User: The target is a LuxR C-terminal-related transcriptional regulator from Rhizobium, possibly just one domain of it. Where does this antibody Fv sit on it?

Target: MSAEVWTKKDFDELLRMWIDGKTTVQIAEELGRTPRAVSTKGSRLGLFSLTQQELAEPGVAVRTCLNPVNPHPFVSAGKWNRTCITCKQTQIFQAA

Starting design: VH: QVQLQQSGPGLVKPSGTLSLTCAVSGASSLEYYGWSWVRQSPGRGLEWIGGIFEDGDSDYSPSLKSRVTMSVDQPKNQFSLHLTSVTAADTAVYYCARLDLGFDYWGQGTLVTVSS VL: DIQLTQSPSSLSVSVGDRVTITCRASQAVYNALAWYQQKPGKAPKLLLYAADNLESGVPSRFSGSGSGTDFTLTISSLQPEDFATYYCQHSRNGIFFGGGTKVEIK

The predicted pose of the binder on its target:
């Protein structure tokens, strides 16, 4: 069971392999992680709430959400999308 | 509260350069968001011109890309639009706007008329 | 480029009516669609983002629905202040606005 830190490269590979149709078990084998770790990270990215067709669209990538208290990776729809929906809904500094 | 205040001339001669500046108040910096210019022709819809991040990374509408530059002045919390070789077709109301999940803050608008 | 087509281009309606405006994208945009209200002489005002998320301070009579290419803005019971032009906008791959829907008094 790996508790190792996930890098940007790891998240990019997770996204790529998921788009290619690999299962969480197959992705875990390639990344040297457990299937549970892959499932947990995929869920936190918002990966599983989108179809593979949606994820394959141009401009989709793992980006860093602009929550200054908790910057975190998320699946972003494009270059101009720098805040995940959850954080936008809870961020007080945006609604002056 | 975040506010966007536009400045710049409202009359530009054909073949000249349209230049507008947007000053941002109520925020400590331009970080975190995209900063855009959007225009609207009288009686027509909205057209995105381009956007810029605080570090100068920018992108422009394909139809305008050859005539547009944008810049950012981080110390002054300002960003600017330059549109060259203007014609009557560039007569429009120009807005600056902040891009988050949508354009959530807009400047007051500047009518720019291209006329001799 | 992903084109947005709004329909209808205009509506004549009465206070209290349920209003439905559609926005069709030429390609899937999913989470990257927003709706705006604009009154004459004013800048657009963000109503909804990511298709169905209400912007802070926007009345609950406004709602959004749809996925993929077909999106809808609904005003459940039109109020006098809702006579305006409405625009959809996506930011998936580039940034484009719909042509607008003018909602005017009957």
């Amino acid at each position: 069971m790996s508790a190792e830190v996930w890098t940007k490269k790891d998240f990019d590979e997770l996204l790529r392999m998921w788009i290619d149709g690999k299962t969480t078990v197959q992705i875990a084998e390639e990344l040297g992680r457990t299937p549970r770790a892959v499932s947990t990270k995929g869920s936190r990215l918002g990966l599983f709430s989108l179809t593979q067709q949606e994820l394959a669209e141009p401009g989709v990538a793992v980006r860093t959400c602009l929550n200054p208290v908790n910057p975190h990776p998320f699946v972003s729809a494009g270059k101009w999308n720098r805040t995940c929906i959850t954080c936008k809904q809870t961020q007080i500094f945006q609604a002056a | 509260q975040v506010q966007l205040q536009q400045s710049g001339p409202g009359l530009v001669k054909p073949s000249g350069t349209l230049s507008l500046t947007c000053a941002v108040s109520g925020a400590s910096s331009l970080e975190y968001y995209g900063w855009s210019w959007v225009r609207q022709s009288p009686g027509r819809g909205l057209e995105w011109i381009g956007g810029i991040f605080e570090d100068g990374d920018s992108d422009y509408s394909p139809s305008l890309k050859s005539r547009v530059t944008m810049s950012v002045d981080q110390p002054k919390n300002q960003f600017s639009l330059h549109l060259t070789s203007v014609t009557a077709a560039d007569t429009a109301v120009y807005y600056c706007a902040r891009l988050d999940l949508g354009f959530d803050y807009w400047g007051q608008g500047t009518l720019v008329t291209v006329s001799s | 480029d992903i084109q947005l087509t709004q329909s209808p281009s205009s509506l004549s309606v009465s206070v209290g009516d349920r209003v439905t405006i559609t926005c069709r994208a030429s390609q899937a945009v999913y989470n990257a669609l927003a709706w705006y209200q604009q009154k004459p002489g004013k800048a657009p005002k963000l109503l909804l983002y990511a298709a169905d998320n209400l912007e802070s301070g926007v009345p609950s009579r406004f709602s959004g629905s749809g996925s993929g290419t077909d999106f809808t803005l609904t005003i459940s019971s039109l109020q006098p202040e809702d006579f305006a032009t409405y625009y959809c906008q996506h930011s998936r791959n580039g940034i484009f606005f719909g042509g607008g829907t003018k909602v005017e008094i009957k």

Reply: It covers a target loop containing K79, W80, R82 and T83, the helical residues I85, K88, Q89 and F93, and also E54, E57 and L66. Numbering is sequential along each chain, not by an antibody scheme. All structures and outcomes here are computed, with no experimental confirmation.

User: What does heavy-chain G51Q do?

Reply: This CDR-H2 glycine only grazes target W80. With glutamine, computed binding goes down sharply, and the mutant has no reliable bound pose. There may be no room for a long side chain here. The starting sequence remains the working design.

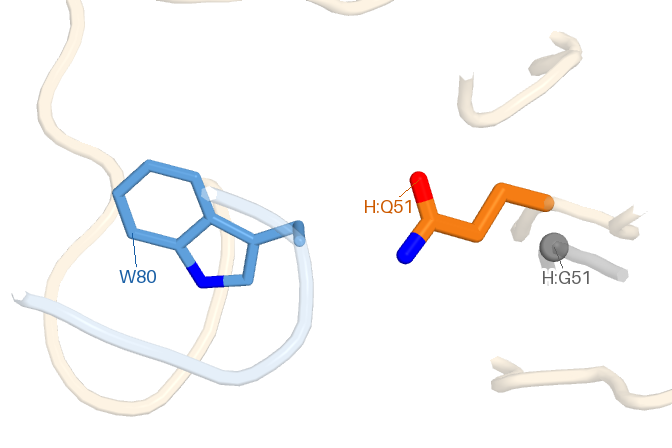
Heavy-chain G51Q beside target W80, with the old residue gray, the new one orange and the target's residues blue. The close-ups each come from a single predicted structure, whose polar contacts are dashed; only those that persist from model to model count as bonds in the text.

User: And heavy-chain G51I+E54W?

Reply: Besides replacing that glycine, this removes a CDR-H2 glutamate that forms a salt bridge with target R82. Computed binding again goes far down, and the antibody cannot be placed with confidence. Crowding near target W80, the lost charge pair or both could be responsible.

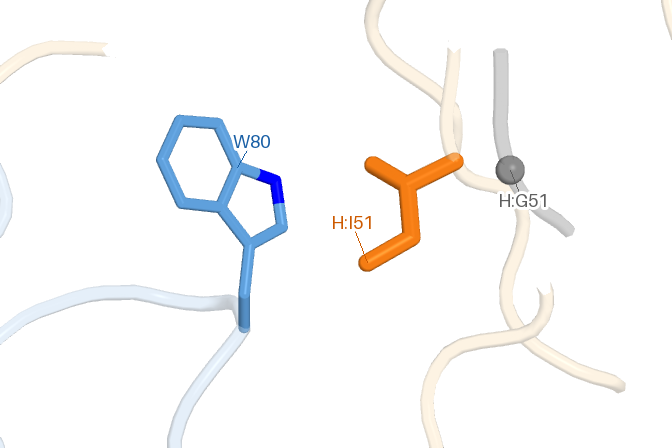
Heavy-chain G51I beside target W80.

User: What about heavy-chain F53Y?

Reply: This CDR-H2 phenylalanine lies against target K79, W80 and R82. Computed binding is essentially unchanged, so phenylalanine stays. Tyrosine still meets W80 and R82 and adds a hydrogen bond to the K79 backbone. The shared ring probably does the useful work.

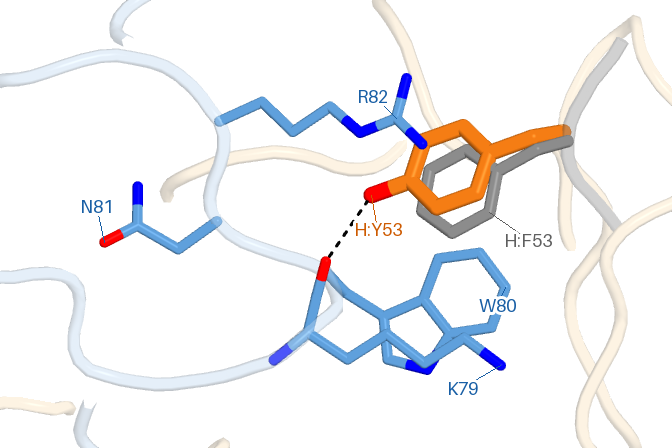
Heavy-chain F53Y with target K79, W80, N81 and R82.

User: How does heavy-chain F53I compare?

Reply: It replaces the same ring with a branched aliphatic side chain. Computed binding goes down steeply, leaving no trustworthy pose. Isoleucine is hydrophobic too, so this part of the target seems to need a flat aromatic face.

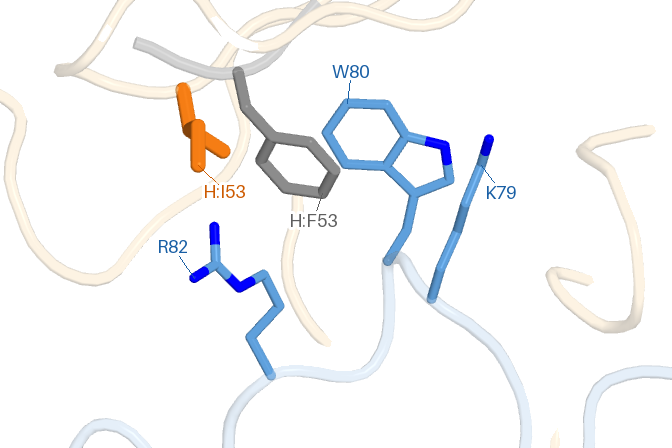
Heavy-chain F53I with target K79, W80 and R82.

User: What happens with light-chain Y49Q?

Reply: This framework tyrosine rests against target K88. The mutation sends computed binding down and is not kept. The pose is too uncertain to show new contacts, but glutamine may support the lysine's hydrocarbon stem less well than a ring does.

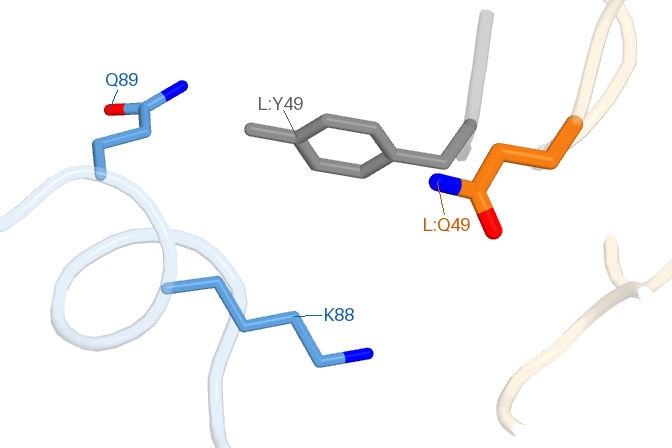
Light-chain Y49Q near target K88 and Q89.

User: And heavy-chain S58Q+D104L?

Reply: The CDR-H2 serine brushes target K79, and the CDR-H3 aspartate just reaches target K88. Computed binding goes down a long way, with no dependable pose. Such faint contacts do not explain the loss; either residue might help shape its own loop.

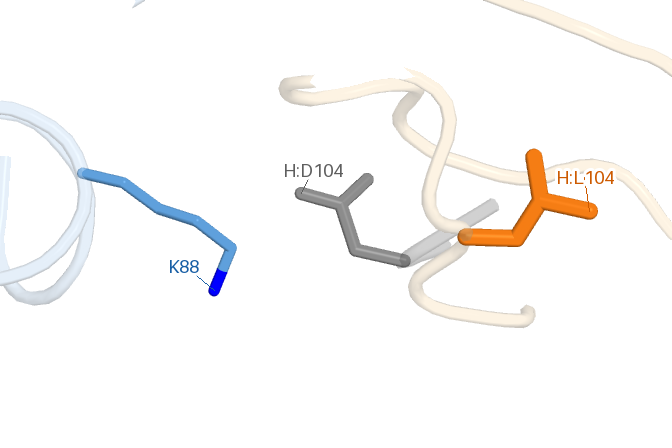
Heavy-chain D104L near target K88.

User: What does light-chain Y30F do?

Reply: This CDR-L1 tyrosine leans on target E54. Without the hydroxyl, computed binding holds about level, and the working design stays as it is. Phenylalanine contacts target L50 and A77 instead, apparently an even trade.

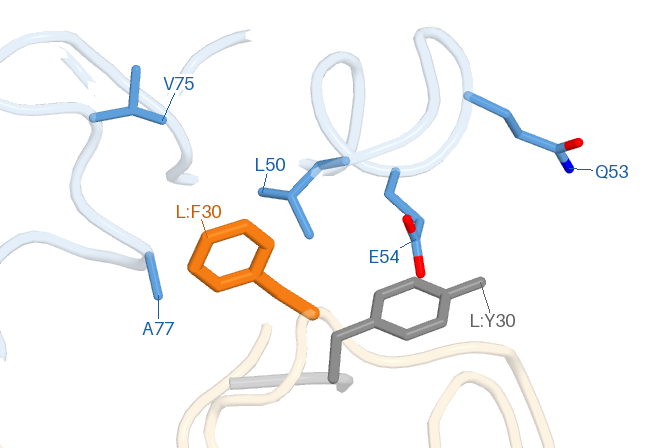
Light-chain Y30F with target L50, E54 and A77.

User: What about heavy-chain L101Y?

Reply: This CDR-H3 leucine sits against target I85 and K88. Computed binding goes up, and the mutant becomes the working design. Tyrosine keeps both contacts, reaches target N81 and hydrogen-bonds to the target T83 backbone.

Nearby, heavy-chain D100 trades its hydrogen bond to T83 for one from its own backbone to N81. Light-chain A50 loses contact with I85, and light-chain E55 loses its salt bridge to K88. A ring that both packs and anchors to the target backbone probably outweighs those losses.

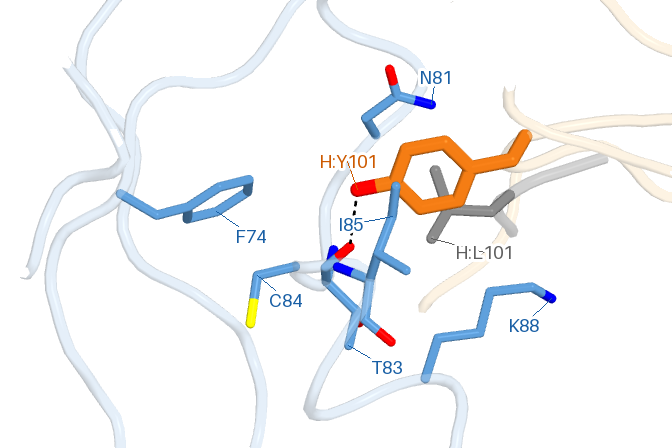
Heavy-chain L101Y with target N81, T83, I85 and K88.

User: How does heavy-chain Y32L + light-chain Y30G fare?

Reply: The heavy-chain tyrosine, in CDR-H1, touches target L66, and the light-chain one touches target E54. The pair takes computed binding up, so both mutations join the working design. Leucine keeps the L66 contact, the glycine backbone hydrogen-bonds to target E54, and heavy-chain E31 gains a backbone hydrogen bond to target R82. Smaller residues may let the loops settle closer, though neither mutation can be credited alone.

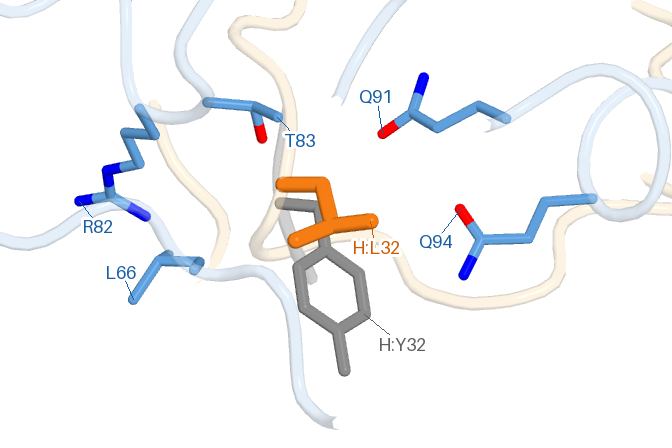
Heavy-chain Y32L with target L66, R82 and T83.

User: And light-chain R92M?

Reply: This CDR-L3 arginine lies along target E57 and forms a salt bridge with it. With methionine, computed binding goes up, and the mutation is carried forward. Methionine still touches E57, light-chain N93 now hydrogen-bonds to that glutamate, and heavy-chain D59 meets target W80. The salt bridge may have been worth little, as is common for exposed ones, and the neighboring asparagine supplies another polar partner.

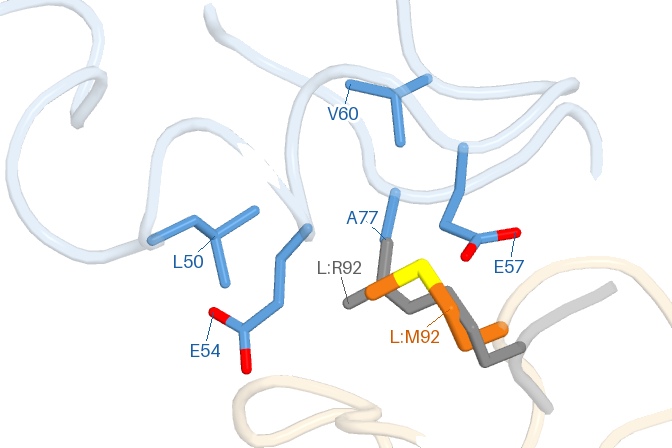
Light-chain R92M with target E54, E57 and V60.

User: What happens with heavy-chain F53W+L99Y?

Reply: The phenylalanine contacts target K79, W80 and R82, while the CDR-H3 leucine also presses on W80. Computed binding goes down sharply. Both larger rings keep those partners, but heavy-chain L32 leaves target L66, and hydrogen bonds from heavy-chain D100 to target N81 and light-chain N93 to target E57 disappear. Extra bulk around W80 may shift the wider interface.

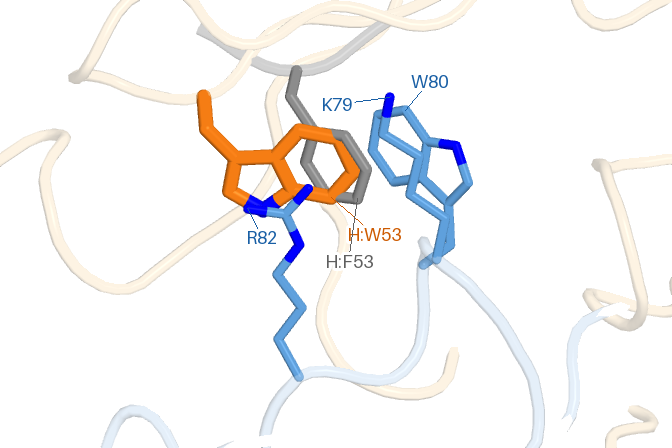
Heavy-chain F53W with target K79, W80 and R82.

User: What about heavy-chain L99Y alone?

Reply: Now only the leucine against target W80 changes. Computed binding goes down, though less than with the pair. Tyrosine still touches W80, and heavy-chain D59 gains a hydrogen bond to that tryptophan, but the same bonds from heavy-chain D100 and light-chain N93 are lost. The more compact leucine seems to fit better, and it stays.

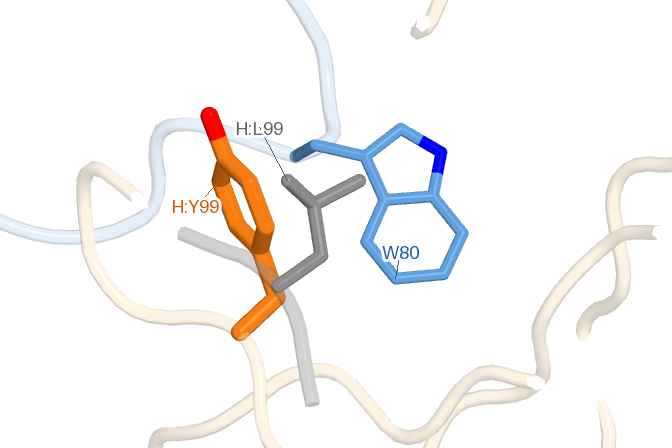
Heavy-chain L99Y beside target W80.

User: What does heavy-chain E31R do?

Reply: This CDR-H1 glutamate hydrogen-bonds through its backbone to target R82. Reversing its charge drives computed binding far down. The new arginine loses that bond and only skims target L66 and R82. Although the bond came from the backbone, repulsion between the two arginines could push the loop away.

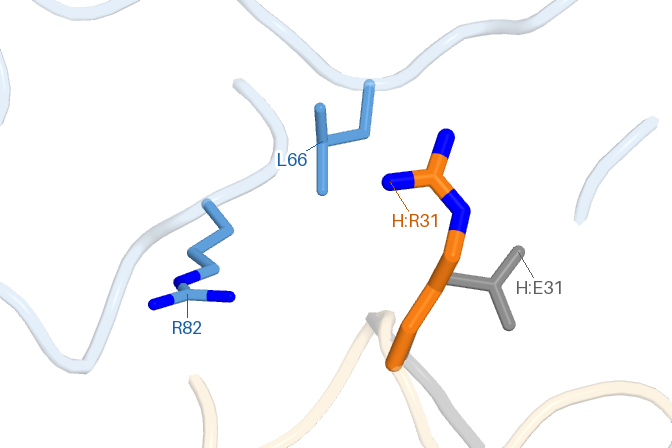
Heavy-chain E31R near target L66 and R82.

User: And heavy-chain L99Y + light-chain G30M?

Reply: The leucine contacts target W80, and the glycine backbone bonds to target E54. Computed binding stays about the same, so neither mutation is adopted. Tyrosine remains against W80, while methionine spreads across target L50, E54, V60, S76 and A77. Since heavy-chain L99Y alone is unfavorable, methionine appears to compensate, probably by covering this largely nonpolar patch.

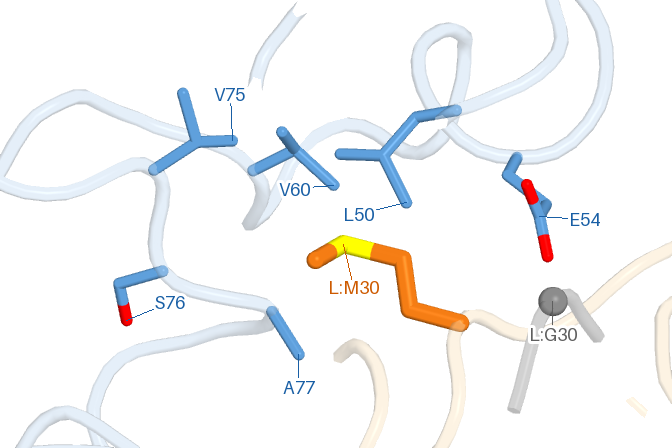
Light-chain G30M with target L50, E54, V60, S76 and A77.

User: How does heavy-chain F53W fare by itself?

Reply: The phenylalanine on target K79, W80 and R82 becomes a larger ring. Computed binding goes down, and phenylalanine is retained. Tryptophan reaches the same residues, but heavy-chain W48 and D59 lose contact with target W80, and heavy-chain L32 with target L66. It probably displaces its neighbors, which new polar contacts elsewhere do not make up for.

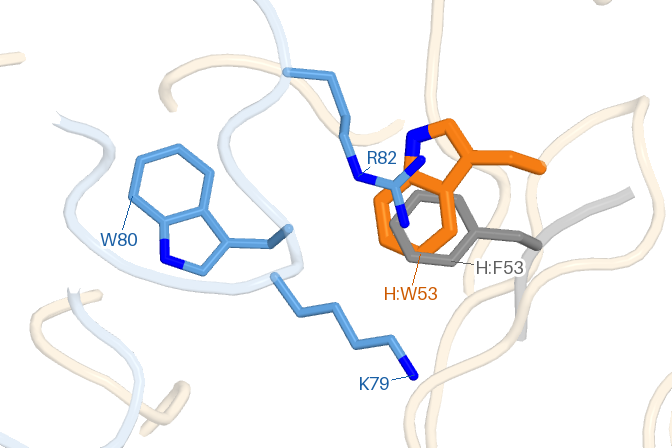
Heavy-chain F53W beside target K79, W80 and R82.

User: What about heavy-chain L32T+D57Q?

Reply: The leucine at this point touches target L66 and F93, and the CDR-H2 aspartate forms a salt bridge with target K79. For this mutant, computed binding goes down. Threonine makes only glancing contacts and glutamine no stable ones, although heavy-chain D59 takes over pairing with K79. Reduced hydrophobic packing, the missing charge or both may account for the result.

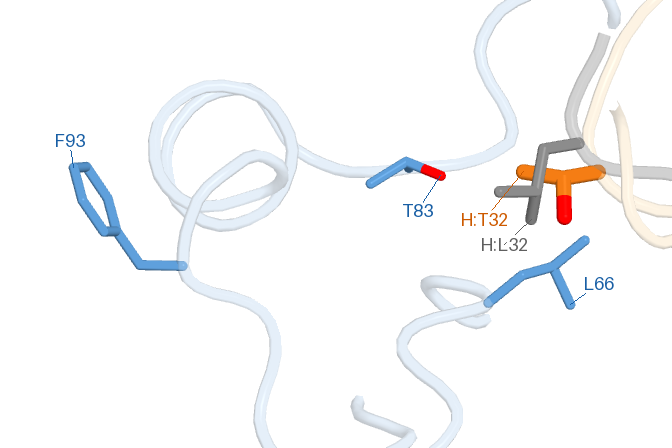
Heavy-chain L32T with target L66, T83 and F93.

User: Which design is best overall?

Reply: It is the working design carrying heavy-chain Y32L+L101Y and light-chain Y30G+R92M. Its computed binding is far above that of the start, and its predicted interface is moderately confident.

Final design: VH: QVQLQQSGPGLVKPSGTLSLTCAVSGASSLELYGWSWVRQSPGRGLEWIGGIFEDGDSDYSPSLKSRVTMSVDQPKNQFSLHLTSVTAADTAVYYCARLDYGFDYWGQGTLVTVSS VL: DIQLTQSPSSLSVSVGDRVTITCRASQAVGNALAWYQQKPGKAPKLLLYAADNLESGVPSRFSGSGSGTDFTLTISSLQPEDFATYYCQHSMNGIFFGGGTKVEIK

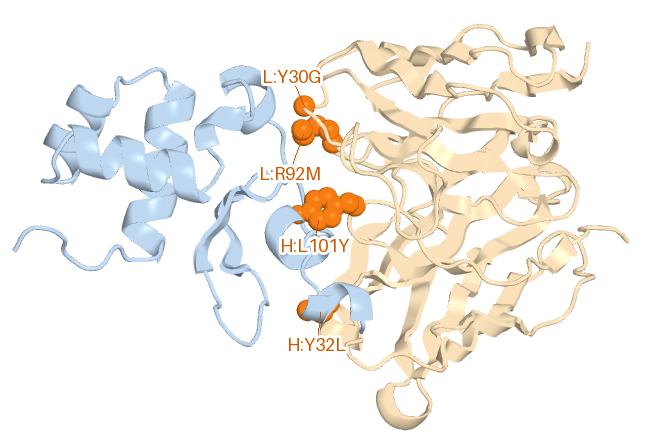
The whole final complex, with the target pale blue, the binder pale orange and side chains that differ from the start as orange spheres.

User: What does this target want from a binder?

Reply: The predictions favor a close fit around target W80, built from heavy-chain W48, F53, D59 and L99. On the heavy chain, position 53 suits phenylalanine or tyrosine, 99 suits leucine, and 51 is best left as glycine. Tyrosine at heavy-chain 101 is favored for lying against target I85 and K88 while bonding to the T83 backbone.

Around this core, they favor acidic heavy-chain residues near the target's positive charges: E31 by R82, D57 by K79 and D100 by K88, although only E31 is changed in isolation. Heavy-chain L32 offers a hydrophobic partner to target L66 and F93, and light-chain Y49 offers a ring to target K88. By target E57, methionine is preferred to arginine at light-chain 92. Light-chain 30 appears tolerant, accommodating either glycine's backbone bond or a larger side chain's packing.

The predictions argue against extra bulk around target W80, losing the rings at heavy-chain 53 or light-chain 49, and placing arginine at heavy-chain 31 beside target R82.